# Design review: a nanobody against a Tardiphaga head-tail adaptor protein

Target, a head-tail adaptor protein from unclassified Tardiphaga (possibly one domain of it): MRAGDLTETITIERVSTVLDANRAPVETWVPLATVRAGIVTASTEEFIRGRGAASETSIVFRIRFVDDLTLADRVIYYGEAYNLKDMRELGRARGLDIRVERAGP

Starting nanobody: QVQLVESGGGLVQAGGSLRLSCAASGSDSMIVWTGWYRQAPGKQRELVAAINFLGNINYADSVKGRFTISRDNAKNTVYLQMNSLKPGDTAVYYCNLQAVRGLILSEYWGQGTQVTVSS

Folding the sequences together gives this model.
Amino acid sequence: MRAGDLTETITIERVSTVLDANRAPVETWVPLATVRAGIVTASTEEFIRGRGAASETSIVFRIRFVDDLTLADRVIYYGEAYNLKDMRELGRARGLDIRVERAGP
Amino acid sequence: QVQLVESGGGLVQAGGSLRLSCAASGSDSMIVWTGWYRQAPGKQRELVAAINFLGNINYADSVKGRFTISRDNAKNTVYLQMNSLKPGDTAVYYCNLQAVRGLILSEYWGQGTQVTVSS
Repeated sequence: MRAGDLTETITIERVSTVLDANRAPVETWVPLATVRAGIVTASTEEFIRGRGAASETSIVFRIRFVDDLTLADRVIYYGEAYNLKDMRELGRARGLDIRVERAGP
Repeated sequence: QVQLVESGGGLVQAGGSLRLSCAASGSDSMIVWTGWYRQAPGKQRELVAAINFLGNINYADSVKGRFTISRDNAKNTVYLQMNSLKPGDTAVYYCNLQAVRGLILSEYWGQGTQVTVSS
């Protein structure tokens, strides 16, 4: 995978938690890494139409292989949060396709 | 990797003030959470105050209005200003830091500093 084919930038985020004095979780999303990405597929029509608060925009990003990404992580793209729904390794650690869907309000 | 150095503890009369400091060194990791916990004898360690990288602050109810957490990013130092101290604030106070480097999120603790509030 050539770097010039990855024209987009995304940020991978993960939840970090501390327990308050009542042992209740206090969570914050932490930027783990900012990586270059190519768009393999995207559906923006549902996003543009604004159908309901939870309208889905689905994007498949192609990135370099990263070892510790989990489906609990999320992607920030142009300031919008997308939930990670699926990951597919390309070859043996050659790259990674990640399917994301826009997070609801 | 990351070393936390705490200072500022000691003995103080009820109603008095102390300022705790915690300096972080030894890494270029991004600090995500930093804060203070305390543990009195026979009790579980509890959060006193924490601040995240966005500046959001969380205080224990028992210290709100009396304690103020702040940080100096240029010095990688977090402070706890403790005013109107009560005997119930007596505990060992621990600095805590969560930091990220790459895709690894790690937690670090200081050695602890004793705060004793006499009546």

The target site is mostly strand, comprising I12, R14, S16 to D20, R23, T28 to A33 and V35, with loops supplying A21, V66, D68 and L69. Numbering is sequential along each chain rather than by an antibody scheme, and residues belong to the binder unless marked as the target's.

Every structure and outcome here is computed, and none is confirmed by experiment. Each step is compared with the reference, the best design so far. Initially that is the starting nanobody, which the prediction cannot place reliably on the target.

## Step 1: W33->A + F53->Y + L103->Y

This variant's affinity is estimated to be lower than the reference's. CDR1 loses a large indole, while CDR2 and CDR3 each gain a phenol. Neither design has a dependable pose, so contacts cannot explain the drop.

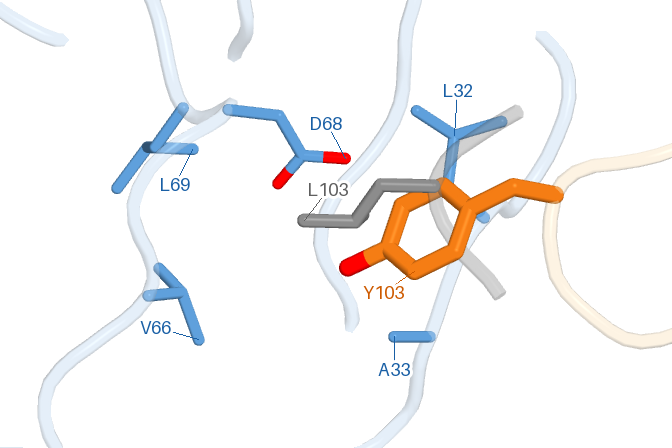
L103->Y near target L32, V66 and D68, with the old side chain gray, the new one orange and target residues blue. Throughout, dashed lines are the polar contacts of just the one model drawn; the description keeps to bonds found in a majority of the models.

## Step 2: V32->L + G102->Q

Basically, this pair pushes predicted binding downward. It lengthens a hydrophobic CDR1 side chain and replaces a flexible CDR3 glycine with a polar residue. The binder remains unplaced, and the starting design stays the reference.

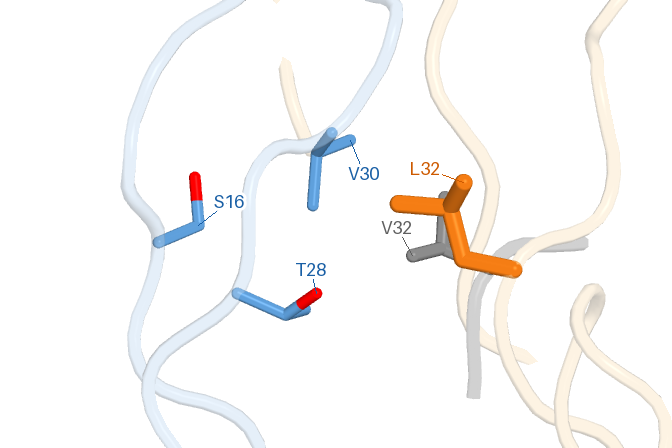
V32->L with target S16, T28 and V30.

## Step 3: W33->R + N58->Q + L103->F

Set against the reference, these changes underperform in the prediction. They put a positive charge in CDR1, a longer amide in CDR2 and an aromatic ring in CDR3, but no trustworthy interface emerges to show why.

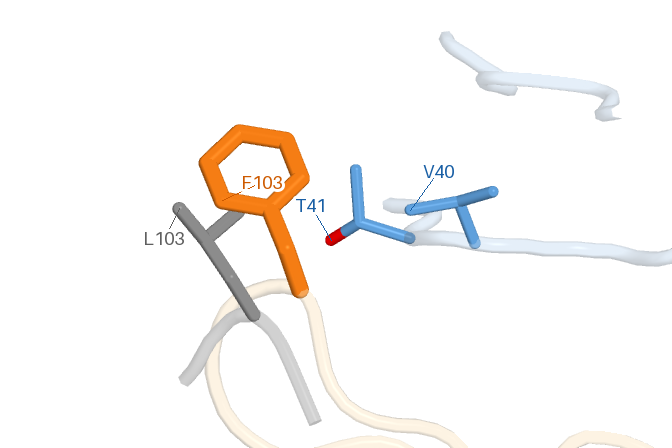
L103->F with target V40 and T41, the old binder laid onto the new pose.

## Step 4: W33->Q + N52->D + N58->A

The predicted consequence of this set is weakened binding. Position 33 trades its ring for an amide, 52 becomes acidic and 58 shrinks to a methyl group. With the placement still uncertain, no single change can be blamed.

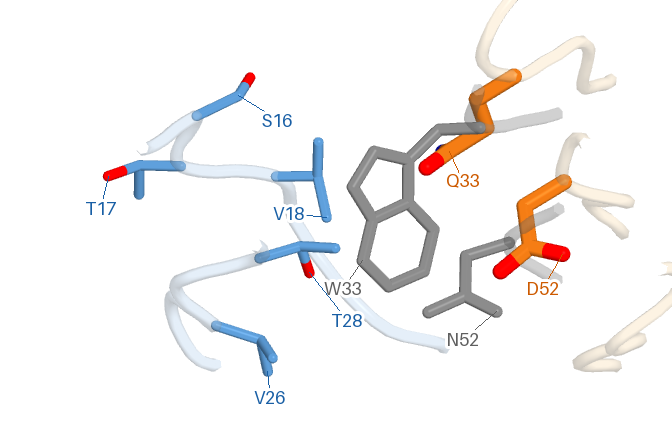
W33->Q and N52->D with target S16, T17, V18, V26 and T28.

## Step 5: F53->L + L54->I + L103->N

Against the reference, this set likely loses on predicted binding. CDR2 stays hydrophobic but gives up a ring, and CDR3 becomes more polar. There are again no reliable contacts to interpret.

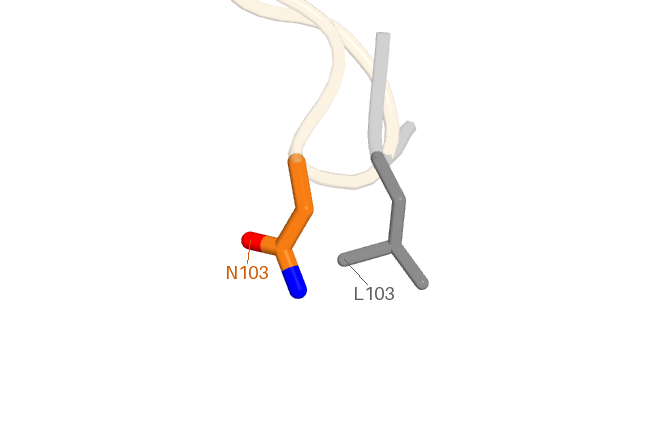
L103->N, the old binder laid onto the new pose, with no target residue close enough to draw.

## Step 6: F53->I + V100->I + L103->I

Affinity for this variant is estimated to fall below the reference's. Isoleucine keeps these CDR2 and CDR3 positions hydrophobic while altering their shape, yet the binder finds no settled position.

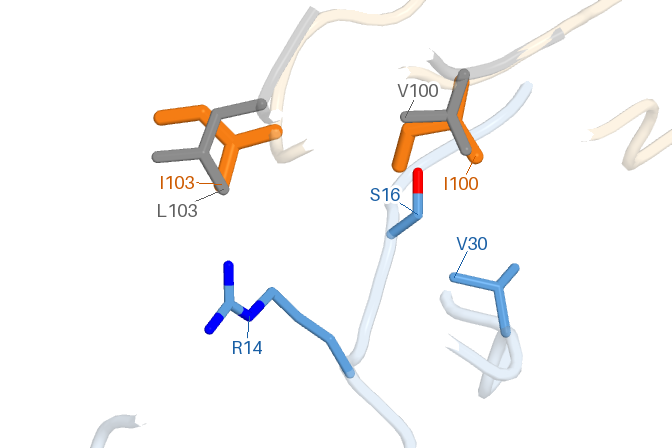
L103->I and V100->I with target R14, S16 and V30, the old binder laid onto the new pose.

## Step 7: V32->D + G102->M

This pair moves modelled binding down. An acid replaces a small hydrophobe in CDR1, and CDR3 gains a long, flexible side chain. The pose stays unresolved, and the starting design remains the reference.

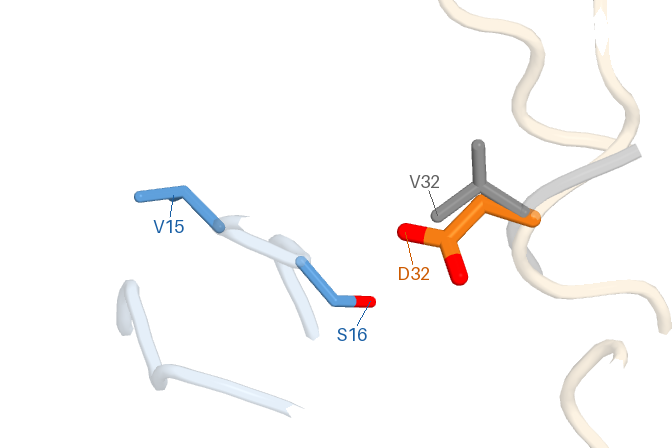
V32->D with target V15 and S16, the old binder laid onto the new pose.

## Step 8: N58->A + I104->R + L105->I

In the prediction, this set outperforms the reference, and it takes over that role. The binder now has a credible pose. In CDR3, R104 forms a salt bridge with target D68, while I105 rests against target R14, S16, V30 and L32. In CDR2, A58 meets target V26.

An opposite charge beside a hydrophobic contact could fix the register of CDR3, although the changes are not tested separately. N58->A also appears in step 4, so it does not guarantee a pose.

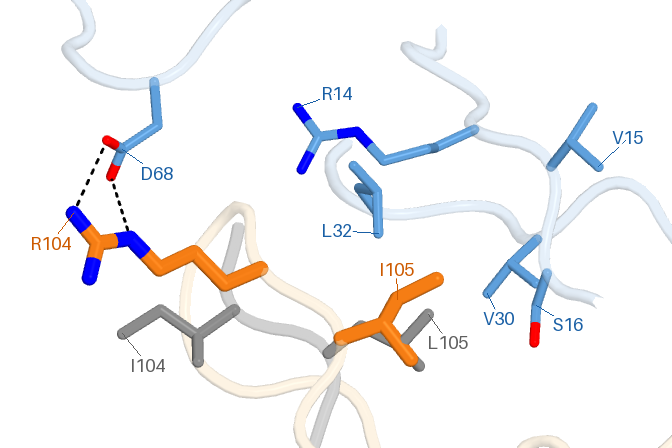
L105->I and I104->R with target R14, S16, V30, L32 and D68.

## Step 9: W33->L + Y59->F + R104->M

The expected consequence is greatly weakened binding, and the pose is lost. In the reference, W33 covers target S16, V18, V26 and T28, Y59 grazes target R23, and R104 pairs with target D68. Leucine offers less surface than tryptophan and methionine cannot form a salt bridge, so either may matter more than the hydroxyl removed at 59.

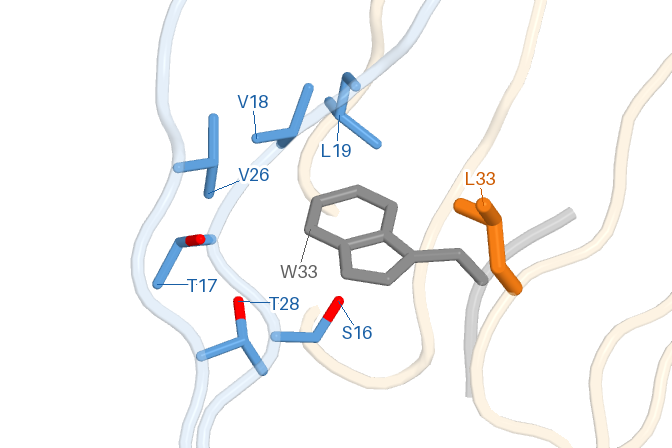
W33->L with target S16, V18, V26 and T28.

## Step 10: M30->Y + N52->L + L103->Y

Against the reference, this set likely loses on predicted binding, by a wide margin. The reference has M30 against target P31 and N52 just reaching target T28. Its L103 lies on target L32 and V66, with a backbone hydrogen bond to target R14. The variant cannot be placed reliably, which leaves the responsible change unclear.

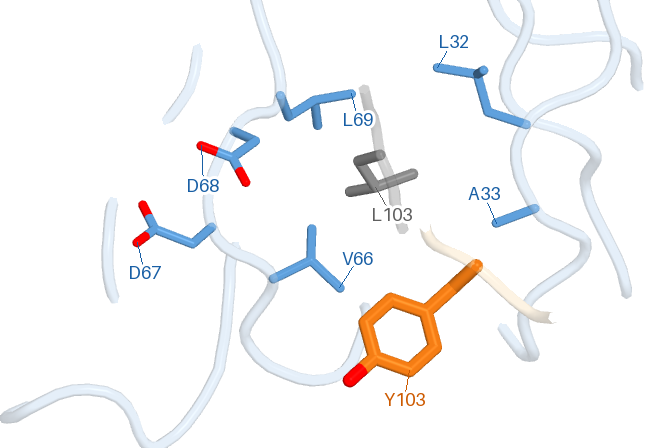
L103->Y with target L32, V66 and D68, the variant laid onto the earlier design's pose.

## Step 11: M30->R + L103->Y

This variant's affinity is estimated to be higher than the reference's, and both changes carry forward. Where M30 simply leans on target P31, R30 hydrogen-bonds to the backbone of target P31 and L32. Y103 keeps the backbone bond to target R14 and extends its contacts from target L32 and V66 to I12, A33 and D68.

A broad ring plausibly covers this largely hydrophobic patch better than leucine, though credit is shared with R30. The result also suggests that step 10 suffers from M30->Y or N52->L.

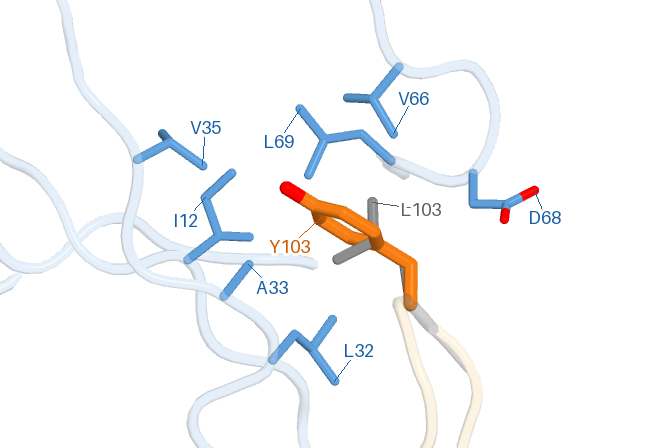
L103->Y with target I12, L32, A33, V66 and D68.

## Step 12: F53->Y + G102->I + Y103->P

Basically, this set lowers predicted binding, although a pose survives. P103 retains the backbone bond to target R14 but gives up tyrosine's side-chain contacts. Y53 exchanges phenylalanine's contact with target V30 and P31 for a hydrogen bond to the target W29 backbone. I102, like glycine, only brushes target L32.

Framework E46 also comes close to the like-charged target D20. Lost hydrophobic contact and this repulsion may both contribute.

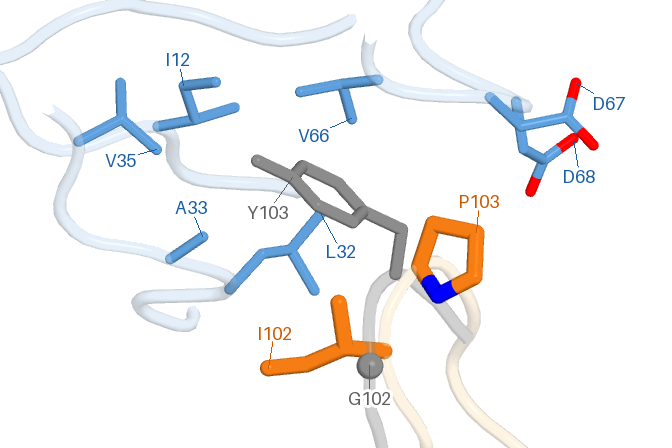
Y103->P and G102->I with target I12, L32, A33, V66 and D68.

## Step 13: V100->Y + Y103->V + I105->M

This set falls far short of the reference in the prediction and has no dependable pose. In the reference, V100, Y103 and I105 all touch target L32. Enlarging the first, shrinking the second and unbranching the third probably spoils their joint fit around it.

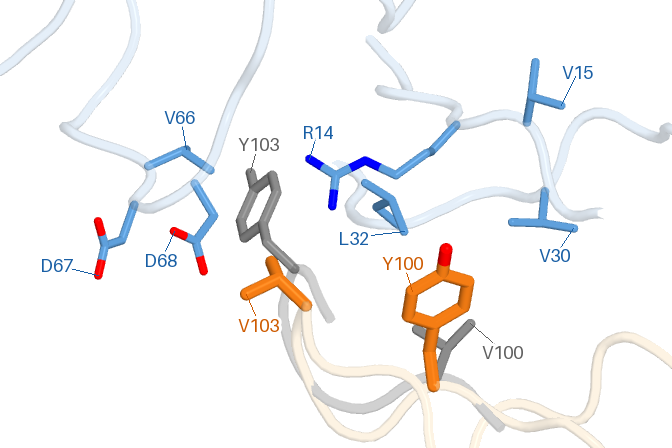
Y103->V and V100->Y with target R14, V30, L32 and V66.

## Step 14: R30->S + A50->F

The modelled consequence is much weaker binding, with no reliable placement. Serine is probably too short to reproduce R30's bonds to the backbone of target P31 and L32. In CDR2, A50 already touches target V18, so phenylalanine may crowd that spot. Either could account for the loss.

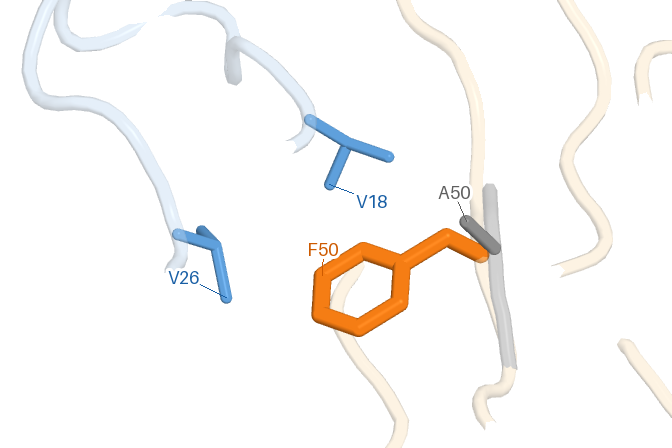
A50->F with target V18 and V26, the variant laid onto the earlier design's pose.

## Step 15: R30->W + W33->I + F53->G

Against the reference, this set likely loses heavily on predicted binding, and the pose becomes uncertain. It removes the arginine that bonds to the target backbone, the indole over target S16, V18, V26 and T28, and the ring on target V30 and P31. CDR1 and CDR2 thus plausibly lose their hold together.

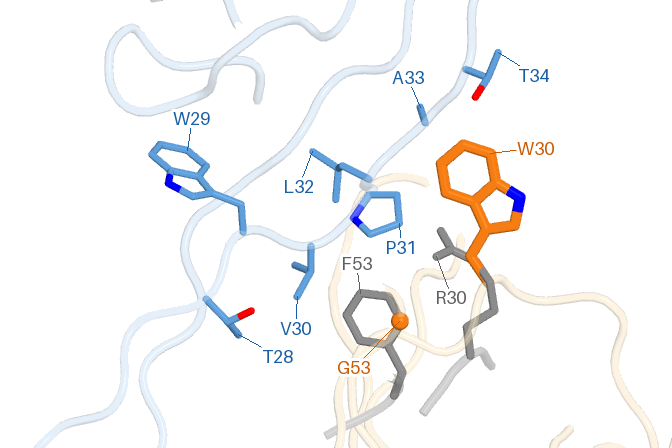
R30->W and F53->G with target T28, V30, P31 and L32.

## Step 16: V100->F + Y103->L + I105->R

This variant's affinity is estimated to be far below the reference's, and it cannot be placed with confidence. Leucine at 103 supports a pose in step 8, so suspicion falls more on the other changes. F100 may be too bulky beside target L32, and R105 puts a positive charge where isoleucine touches target R14, V30 and L32.

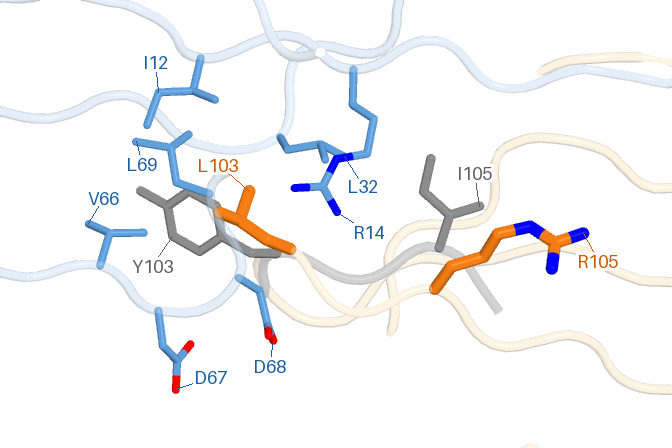
Y103->L and I105->R with target I12, R14, L32 and V66.

## Step 17: V32->T + L54->Y + G102->R

These changes push computed binding sharply downward and unsettle the pose. Threonine adds a hydroxyl where V32 meets the hydrophobic target V30. L54 and G102 only skim target T28 and L32, respectively, and much larger replacements may not fit. The contacts do not single out a cause, and the step 11 design remains the reference.

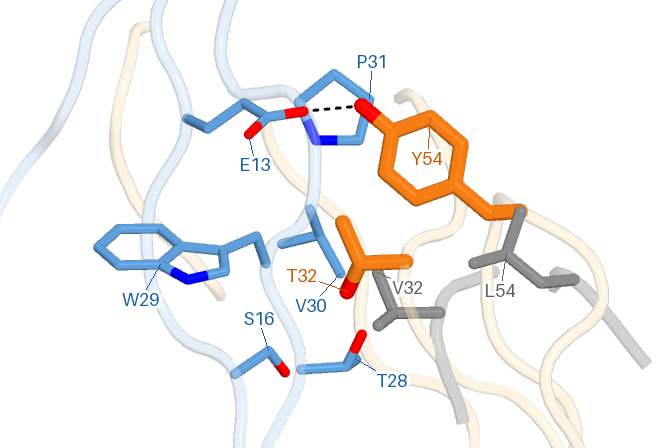
V32->T and L54->Y with target S16, T28 and V30.

## Step 18: W33->Q + N56->I + R104->Y

In predicted standing, this set outperforms the reference and replaces it. Q33 keeps tryptophan's contact with target V18, leaves target S16, V26 and T28, and reaches target L19, hydrogen-bonding to its backbone. In CDR2, I56 settles on target D20 and A21, whereas N56 has no steady contact. R104 only grazes target R14 and D68 in the outgoing reference, while Y104 touches D68 and hydrogen-bonds to it.

Nearby, N52 gains contact with target V18 and a bond to the target L19 backbone, framework L47 meets target R23, and A50 leaves target V18. Amides suit an exposed strand edge, which may explain why glutamine fits where leucine and isoleucine accompany losses. Context evidently matters, since W33->Q is also part of the losing step 4.

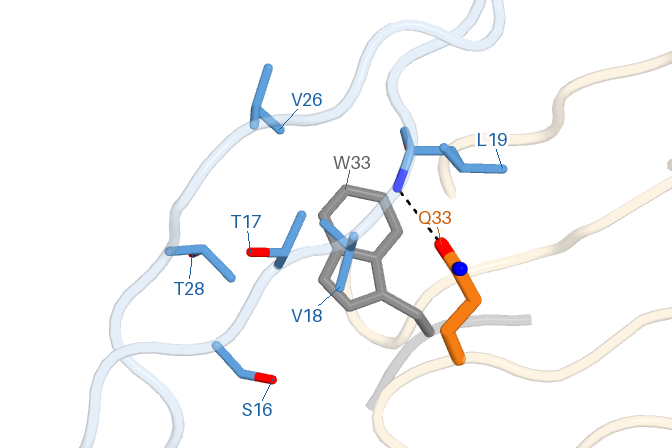
W33->Q with target S16, V18, L19, V26 and T28.

## Step 19: D28->I + Y59->E + Y104->R

The predicted consequence is strengthened binding, and this variant becomes the reference. R104 replaces tyrosine's hydrogen bond to target D68 with a salt bridge. E59 keeps Y59's backbone bond to target R23, and position 28 in CDR1 has no steady contact before or after. Elsewhere, R30 comes to rest on target P31, and A58 shifts from target A21 to L19.

The charge pair is the most direct explanation, but no variant isolates it.

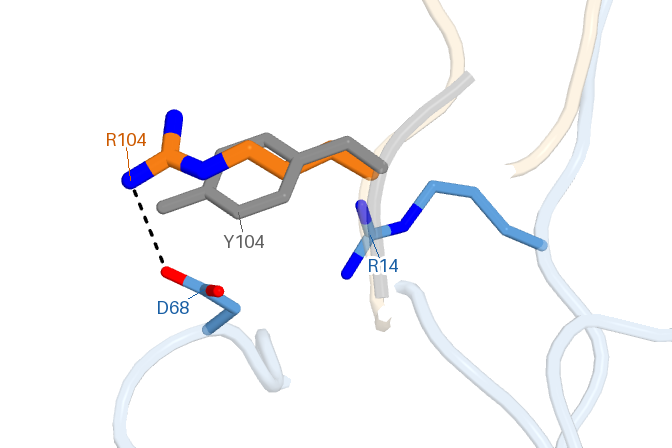
Y104->R with target R14 and D68.

## The resulting design

The step 19 design is the best overall, and it is predicted to bind far better than the start, with a confidently modelled interface. It carries D28->I + M30->R + W33->Q + N56->I + N58->A + Y59->E + L103->Y + I104->R + L105->I.

Final sequence: QVQLVESGGGLVQAGGSLRLSCAASGSISRIVQTGWYRQAPGKQRELVAAINFLGIIAEADSVKGRFTISRDNAKNTVYLQMNSLKPGDTAVYYCNLQAVRGYRISEYWGQGTQVTVSS

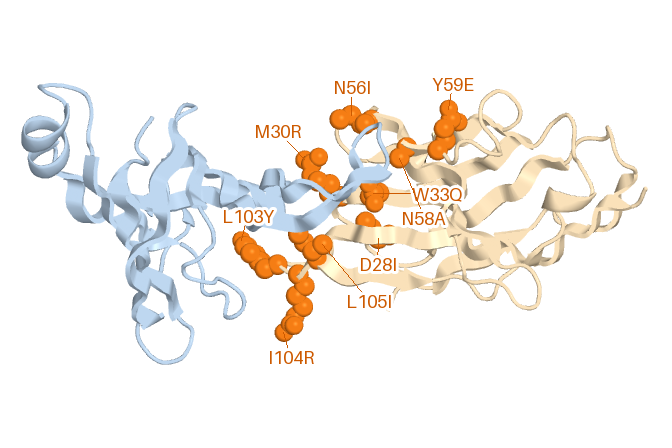
The whole final complex, with the target pale blue, the binder pale orange and side chains that differ from the start as orange spheres.

## What this target wants from a binder

In CDR3, the predictions favor a hydrophobic cluster around target L32, with a partner for target D68 beside it. V100 and I105 supply compact, branched side chains. Y103 spreads over target I12, L32, A33, V66, D68 and L69 while bonding through its backbone to target R14. Position 104 appears best served by arginine, with tyrosine a workable hydrogen-bonding alternative.

Along the target strands, they favor polar side chains that reach the backbone: R30 to target P31, Q33 and N52 to target L19, and Q98 to target T17, with a further bond to target S16. Hydrophobic support comes from V32 on target V30, F53 on target T28, V30 and P31, and I56 on target D20 and A21. L47 and a small A58 meet target L19 and R23, and that arginine also engages the E59 backbone and forms a salt bridge with framework D61.

The predictions discourage aromatic bulk at 30, 50 and 100, small residues at 103, methionine or arginine at 105, replacing F53 or G102, and bringing an acid near target D20. These cautions all come from combined changes, so each is an inference about the individual position.